# Reading an antibody interface on a RelE/ParE-family toxin

One arginine dominates this site. It sits on a helix of the target, and the starting antibody surrounds it with acidic, aromatic and polar side chains. Its long side chain offers both a positive charge and a greasy stretch, so it can reward quite different partners.

The target is a type II toxin-antitoxin system RelE/ParE-family toxin from bacteria, possibly one domain of it. Every structure and every outcome below was computed, not measured in a laboratory, so "the score" always means predicted binding.

Target: MKIIYKDTFVERFEKQLKYIAKNNPKSARKLKSELLQRIKSIPENPYLFRKSIYFENDSIRDLVHKGYTIVFRIHENQIELFGFIRFQEKPTD

Starting design, an antibody Fv with heavy (H:) and light (L:) chains: VH: QVQLQQSGSELVRPGASVKLSCKASGYYFKAADMHWVKQRPGQGLEWIGTIDPMLGETYYDEKFKNKATLTVDTSSSTAFMQLSSLTSEDSAVYFCTRGEEPDYYSNEFEYWGQGTLVTVSA VL: QAVVTQESALTTSPGETVTLTCRSSTGAVGDGQYANWVQEKPDHFFTGLIGDTSNRFPGVPARFSGSLIGHKAALTITGAQTEDESVYFCALSSENYWVFGGGTKLTVL

In silico complex, binder last:
Amino acid sequence: MKIIYKDTFVERFEKQLKYIAKNNPKSARKLKSELLQRIKSIPENPYLFRKSIYFENDSIRDLVHKGYTIVFRIHENQIELFGFIRFQEKPTD
Amino acid sequence: QVQLQQSGSELVRPGASVKLSCKASGYYFKAADMHWVKQRPGQGLEWIGTIDPMLGETYYDEKFKNKATLTVDTSSSTAFMQLSSLTSEDSAVYFCTRGEEPDYYSNEFEYWGQGTLVTVSA
Amino acid sequence: QAVVTQESALTTSPGETVTLTCRSSTGAVGDGQYANWVQEKPDHFFTGLIGDTSNRFPGVPARFSGSLIGHKAALTITGAQTEDESVYFCALSSENYWVFGGGTKLTVL
Repeated sequence: MKIIYKDTFVERFEKQLKYIAKNNPKSARKLKSELLQRIKSIPENPYLFRKSIYFENDSIRDLVHKGYTIVFRIHENQIELFGFIRFQEKPTD
Repeated sequence: QVQLQQSGSELVRPGASVKLSCKASGYYFKAADMHWVKQRPGQGLEWIGTIDPMLGETYYDEKFKNKATLTVDTSSSTAFMQLSSLTSEDSAVYFCTRGEEPDYYSNEFEYWGQGTLVTVSA
Repeated sequence: QAVVTQESALTTSPGETVTLTCRSSTGAVGDGQYANWVQEKPDHFFTGLIGDTSNRFPGVPARFSGSLIGHKAALTITGAQTEDESVYFCALSSENYWVFGGGTKLTVL
């Protein structure tokens, strides 16, 4: 399976990592490597990742790591990464 | 389909500077570290340094800290190495090589460019 | 400052198993140091074989394996072939820094 990095993912992913790197370059590099390694593992069994809490579509899945969520779509022979979200507490109201 | 295309050979004078390029294609350029490696004739390999194209972090072998400067142009997916104050000791073939995607620190040197010959004339 | 040491040359025959080793002057491989293996074929044709000591890169033939033997990294070729005649370099990491060994010339006769 081929991994497609959509602009909506790339822009947010890079922005967050650059923000962390301003004050902690080692932590930013470590997080980048961990997330990219998790992304590389998606094609092995993409349906083992949870159904996305953001979409009503069984082909959209969440990869959760250290308070970050990567939202991807399983599409034929491709994994499309299109969302990157820092964990936020859901409103109780 | 990963390709690293390096710039052509250079013939330069002692004391000058040269800037070598490495154009990448076929992968997410910013996701993998880019290394530069030196090979003198009949010698082994010397790691010069690494650049993280996403974050701009650089790491150099101590021997090259004042010799090499690594940069990237992410809009063109191109890595650069500038060599300064050239001497005959800098005559070598220089390679760019990328790490695996994702670039966990221990999975490096997977794909290599074809090399650029630099000759410093006496 | 680390020195990385490899055998300068080894000879094997087609079908034989051969093991190349890679040793650090500053400690045991696998104790904060990790190995990568690179093959050089004629005309400066380089390709990666093994990362993270034992991770075979995609497309690398299954006869190549990486491991630890004692304090050393090892590249084992199980059932060597004539096309495996090459120079093999190891590189050892410490944090974000790398040192290459001197390379092993493998002859397959």

Residues without a prefix belong to the target, and numbering is sequential along each chain. The central arginine is R29. In the starting model H:D33 and H:D52 formed salt bridges with R29 and K32, while H:Y59 and L:N96 hydrogen-bonded to R29. H:L55 and H:M54 covered neighboring helical residues. Each round changed the reference, meaning the best design up to that point.

## Round 1: H:Y28F + H:D103P

H:Y28, in CDR-H1, packed against Y5 and V10 and hydrogen-bonded to E14. H:D103, in CDR-H3, only brushed S33. The double mutant was superior by the score and became the reference. H:F28 kept the packing but gave up the E14 hydrogen bond, while the backbone of H:P103 gained one to S33. H:E100 lost its salt bridge with K40. Perhaps an all-carbon ring suited the Y5 and V10 patch well enough to spare the hydroxyl, but the two mutations were not separated.

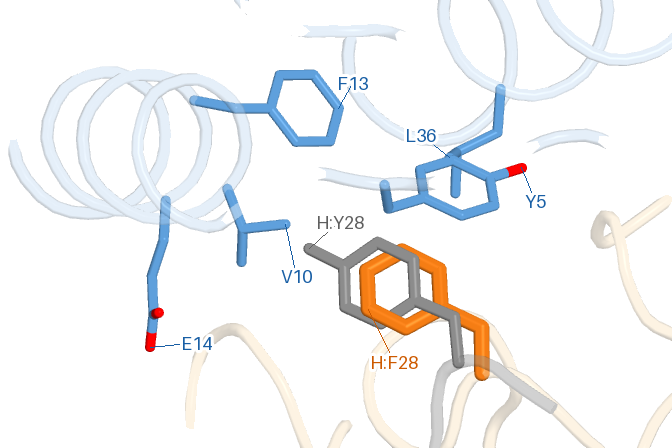
H:Y28F, with the old side chain in gray, the new one in orange and target residues Y5, V10, F13, E14 and L36 in blue. Throughout, dashed lines are the polar contacts of just the one model drawn; a bond that most other predictions lack is treated as absent in the text.

## Round 2: H:F28W + H:E57D

H:F28 packed on Y5 and V10. H:E57, in CDR-H2, lay against P25 and R29. By the score this pair was inferior, and the reference stood. H:W28 still covered Y5 and V10, but H:D57 had little contact left with P25 and R29, and H:L55 no longer packed on K18. A plausible reason is that the shorter aspartate could not fill the glutamate's place, though the larger ring at 28 may have contributed.

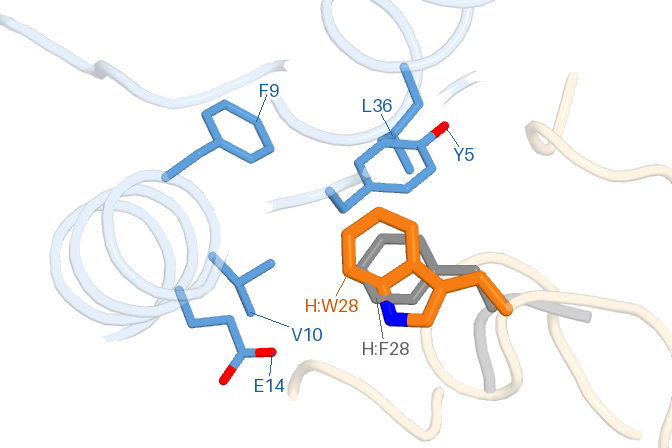
H:F28W beside target residues Y5, F9, V10, E14 and L36.

## Round 3: H:E101L

H:E101, in CDR-H3, sat at the edge of the interface, just within reach of K40. Replacing it alone left the design level by the score, so the reference was unchanged. The backbone of H:L101 now hydrogen-bonded to K40, and H:F28 and H:P103 both packed on L36, but H:Y59 lost its hydrogen bond to R29. These gains and losses may simply have offset each other.

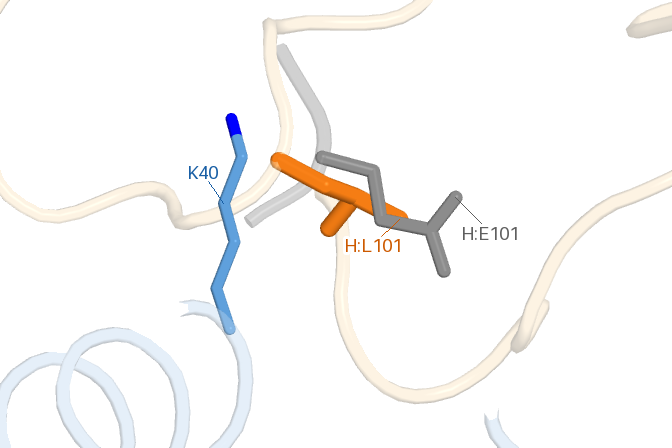
H:E101L beside target residue K40.

## Round 4: H:F28H + L:N96W

This round changed H:F28, on Y5 and V10, together with L:N96, the CDR-L3 residue hydrogen-bonded to R29. The result was far inferior by the score, and the reference remained. The model gave no complex reliable enough for its new contacts to be read. Histidine is more polar than phenylalanine and so probably a poorer match for V10, while tryptophan cannot replace asparagine's amide; the pair does not reveal which mattered more.

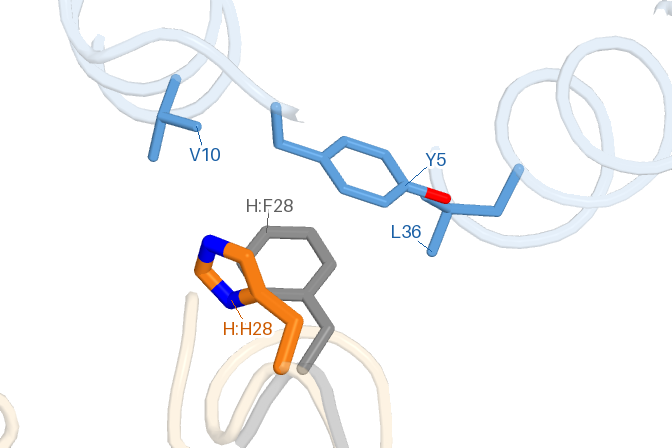
H:F28H laid onto the earlier design's pose, with target residues Y5, V10 and L36.

## Round 5: H:D52Q

H:D52, in CDR-H2, made salt bridges with both R29 and K32. Glutamine is similar in character to asparagine, polar but uncharged. Tested alone, this mutation was far inferior by the score, and the reference was kept. No trustworthy bound arrangement emerged. The likely reason is the lost negative charge: glutamine can hydrogen-bond, but it cannot form a salt bridge with either basic residue.

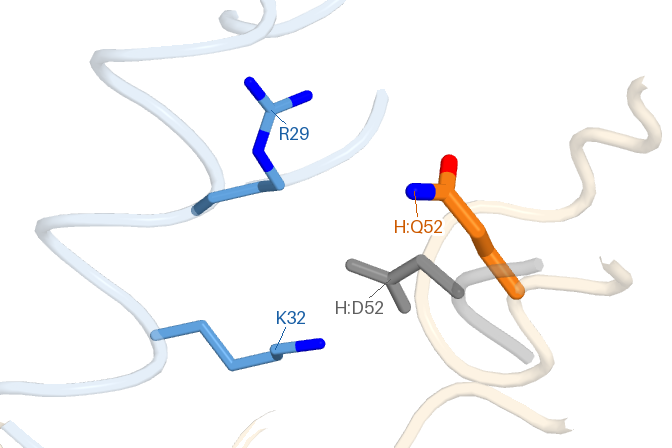
H:D52Q beside target residues R29 and K32.

## Round 6: H:F28L + L:N96P

Again the aromatic contact with Y5 and V10 and the light-chain hydrogen bond to R29 were changed together. The pair scored as inferior and was set aside. H:L28 reached Y5 but not V10, and L:P96 had no lasting contact with the target. H:E57 also lost its packing on P25 and R29, and H:Y59 its hydrogen bond to R29, although H:E100 regained its salt bridge with K40. Leucine is greasy but lacks a flat ring, which may explain the thinner coverage.

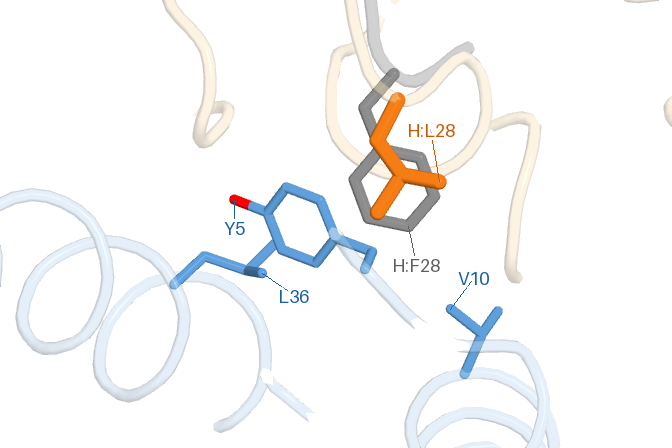
H:F28L beside target residues Y5, V10 and L36.

## Round 7: H:E57L

H:E57 packed on P25 and R29 without forming a salt bridge to the arginine. Changed by itself to leucine, it gave a design far superior by the score, which became the new reference. H:L57 touched the same two residues. The backbone of H:K30 gained a hydrogen bond to K32, while H:K30 stopped packing on E14 and H:Y59 lost its hydrogen bond to R29. The probable reason is that a nonpolar side chain suits P25 and the greasy part of R29 better than a charge that was not paired.

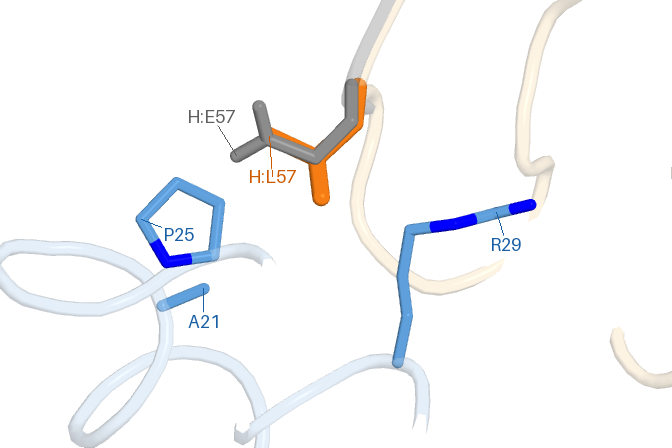
H:E57L beside target residues A21, P25 and R29.

## Round 8: H:L55K + H:E101N

H:L55, in CDR-H2, packed on L17, K18, A28 and R29; H:E101 lay at the margin near K40. Together the mutations were far inferior by the score, and the reference held. No dependable pose was available to show new contacts. Lysine would have put a positive charge beside K18 and R29, so repulsion is a reasonable suspicion, with the share owed to H:E101N unknown.

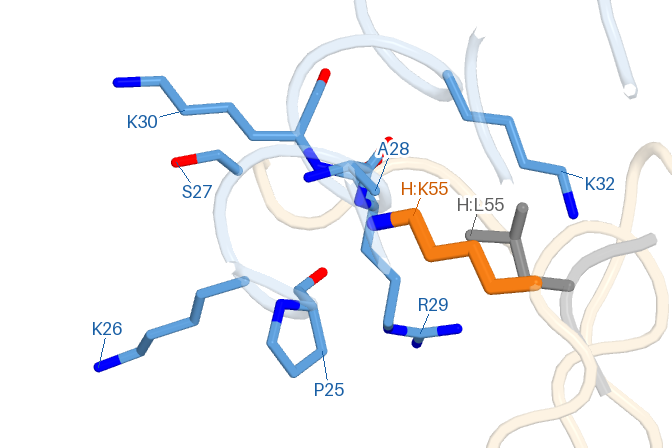
H:L55K laid onto the earlier design's pose, with target residues P25, K26, S27, A28, R29, K30 and K32.

## Round 9: H:D52E + H:Y59R

H:D52 bridged R29 and K32, and H:Y59 packed on R29. The double mutant was far inferior by the score and was not carried forward. Once more the predicted complex was too uncertain to interpret. Glutamate kept the negative charge, so charge alone would not condemn it; arginine at 59, however, faced another arginine, and that like-charge pairing may have hurt.

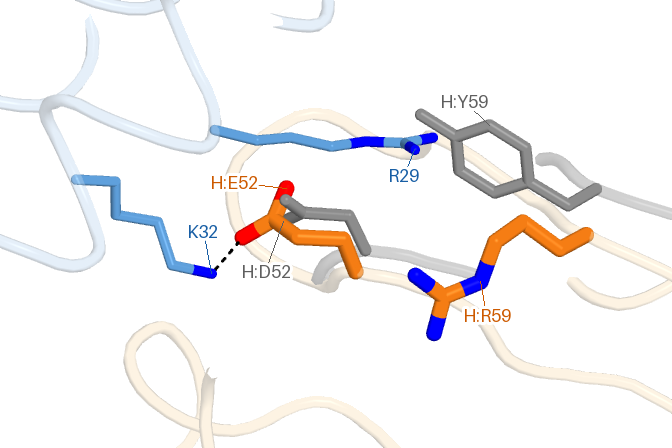
H:D52E and H:Y59R beside target residues R29 and K32.

## Round 10: H:Y59D + L:N96E

Here two neighbors of R29 became acidic: H:Y59, which packed on it, and L:N96, which hydrogen-bonded to it. By the score the outcome was far inferior, leaving the reference in place. The new charges did find partners, H:D59 in R29 and L:E96 in K26. Yet H:D33 and H:D52 both lost their salt bridges with R29. It seems the added acids competed for the arginine rather than adding to its hold, and the aromatic surface was gone.

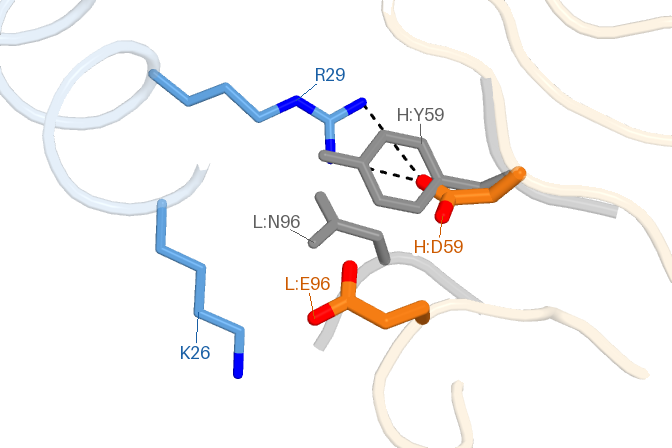
L:N96E and H:Y59D beside target residues K26 and R29.

## Round 11: H:E101L + L:Y97I

H:E101 still hovered near K40, and L:Y97, in CDR-L3, did not touch the target. The combination was superior by the score and became the reference. Neither new side chain made a steady contact. Elsewhere, the backbone of H:A31 hydrogen-bonded to K32, H:Y59 regained its hydrogen bond to R29, and H:P103 packed on L36. The benefit therefore appears indirect, and its source cannot be assigned to either mutation.

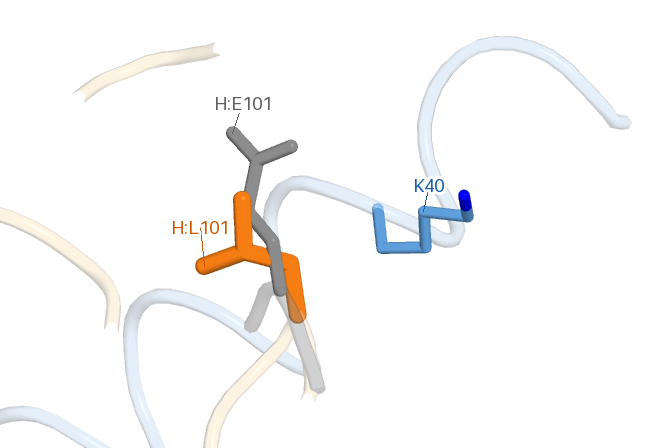
H:E101L beside target residue K40.

## Round 12: H:F28V + H:Y104M

H:F28 covered Y5 and V10, while H:Y104, in CDR-H3, packed on and hydrogen-bonded to Q37. This pair proved far inferior by the score, so the reference stayed. H:V28 lost the target altogether, and H:M104 kept only the packing on Q37. Backbone hydrogen bonds from H:K30 and H:A31 to K32 vanished, as did that of H:Y105 to the backbone of R29. Valine was probably too small to span the gap left by the ring.

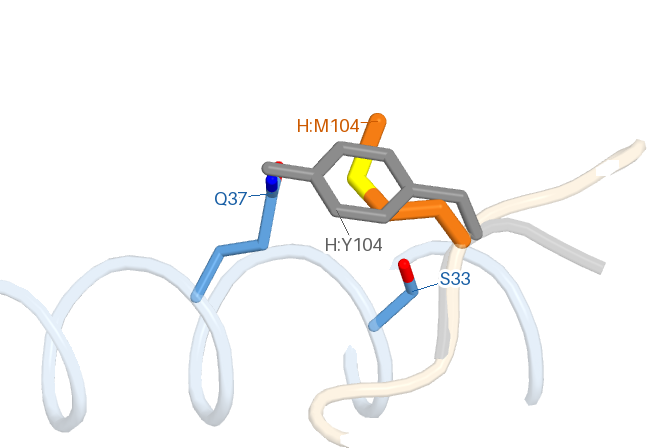
H:Y104M beside target residues S33 and Q37.

## Round 13: H:D33Y + H:Y59Q

H:D33, in CDR-H1, held R29 by a salt bridge, and H:Y59 both packed on it and hydrogen-bonded to it. Changing both was far inferior by the score; the reference was retained. The model settled on no convincing pose. Tyrosine removed a negative charge facing R29 and glutamine removed an aromatic ring, so either loss could plausibly have contributed.

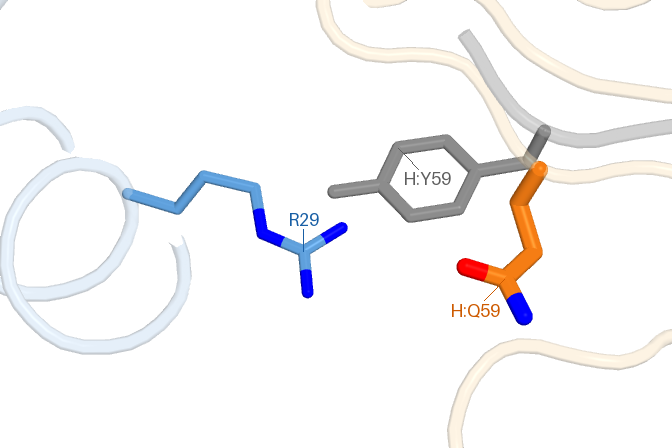
H:Y59Q beside target residue R29.

## Round 14: H:M54W + H:P103N

H:M54, in CDR-H2, packed on F13, E14 and K32. H:P103 packed on L36, and its backbone hydrogen-bonded to S33. The pair was inferior by the score and was dropped. H:W54 actually touched more, adding V10, L36 and a hydrogen bond to E14, whereas H:N103 scarcely met S33. The backbone hydrogen bonds of H:K30 and H:A31 to K32 were lost too. The contact changes point both ways and do not settle the cause.

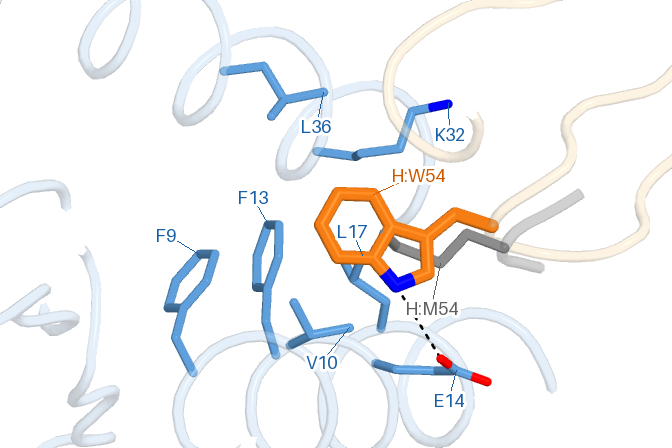
H:M54W beside target residues V10, F9, F13, E14, L17, K32 and L36.

## Round 15: H:P103S + H:Y104N

H:P103 contacted S33 and L36, and H:Y104 contacted Q37. Swapping both for small polar residues left the score level, and the reference was not replaced. H:S103 kept the backbone hydrogen bond to S33 but not the packing on L36, and H:N104 retained only faint contact with S33 and Q37. New links to K40, a salt bridge from H:E100 and a backbone hydrogen bond from H:L101, may have compensated.

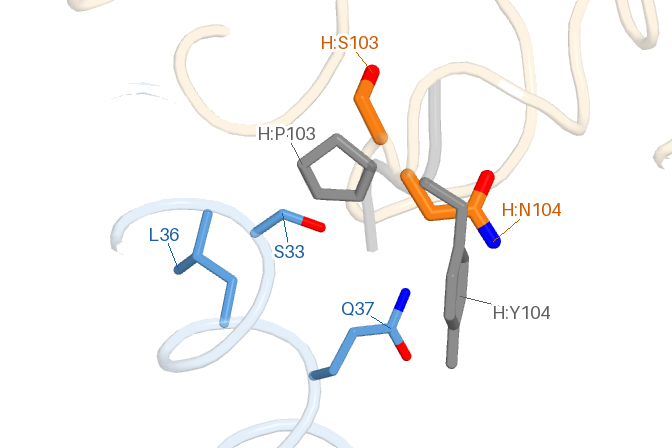
H:P103S and H:Y104N beside target residues S33, L36 and Q37.

## The design that came out ahead

The best design was the one from round 11, carrying H:Y28F, H:D103P, H:E57L, H:E101L and L:Y97I. It was far superior to the starting design by the score, and its predicted interface was confident.

Final design: VH: QVQLQQSGSELVRPGASVKLSCKASGYFFKAADMHWVKQRPGQGLEWIGTIDPMLGLTYYDEKFKNKATLTVDTSSSTAFMQLSSLTSEDSAVYFCTRGELPPYYSNEFEYWGQGTLVTVSA VL: QAVVTQESALTTSPGETVTLTCRSSTGAVGDGQYANWVQEKPDHFFTGLIGDTSNRFPGVPARFSGSLIGHKAALTITGAQTEDESVYFCALSSENIWVFGGGTKLTVL

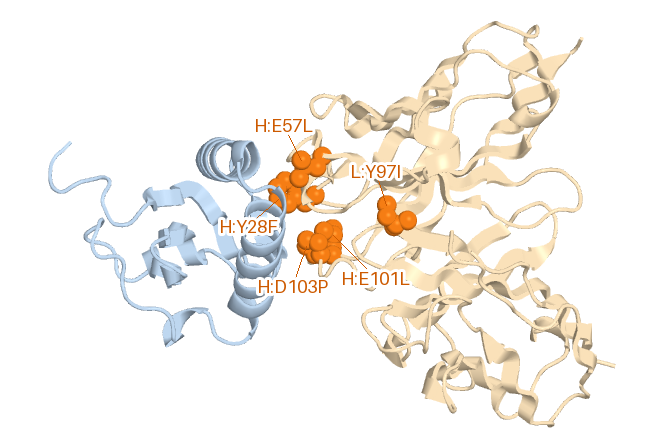
The whole final complex, with the target in pale blue, the binder in pale orange and the side chains that differ from the start as orange spheres.

## What this target wants from a binder

The predictions favor a negative charge facing R29 and K32. H:D52 has the clearest support, since the uncharged glutamine failed on its own; H:D33 looks similar, but was tested only in a pair. More acid is not automatically better, as round 10 suggested. At H:Y59, arginine, aspartate and glutamine all accompanied large predicted losses, so an aromatic residue looks safest, though each came with a partner mutation.

Beside P25 and R29, the predictions favor a nonpolar side chain at position 57, where leucine gave a large gain alone. H:L55 probably also should stay greasy, and positive charge is best avoided near K18 and R29. Against Y5 and V10, phenylalanine at H:28 was the best choice seen; tryptophan, histidine, leucine and valine all sat in losing pairs, so that preference is likely rather than proven.

L:N96 is best left alone, on similarly paired evidence. The CDR-H3 tip near S33 and Q37 looks more tolerant, since the serine and asparagine pair held level. H:E101L was neutral alone and helped only in company, a reminder to judge a mutation in its context.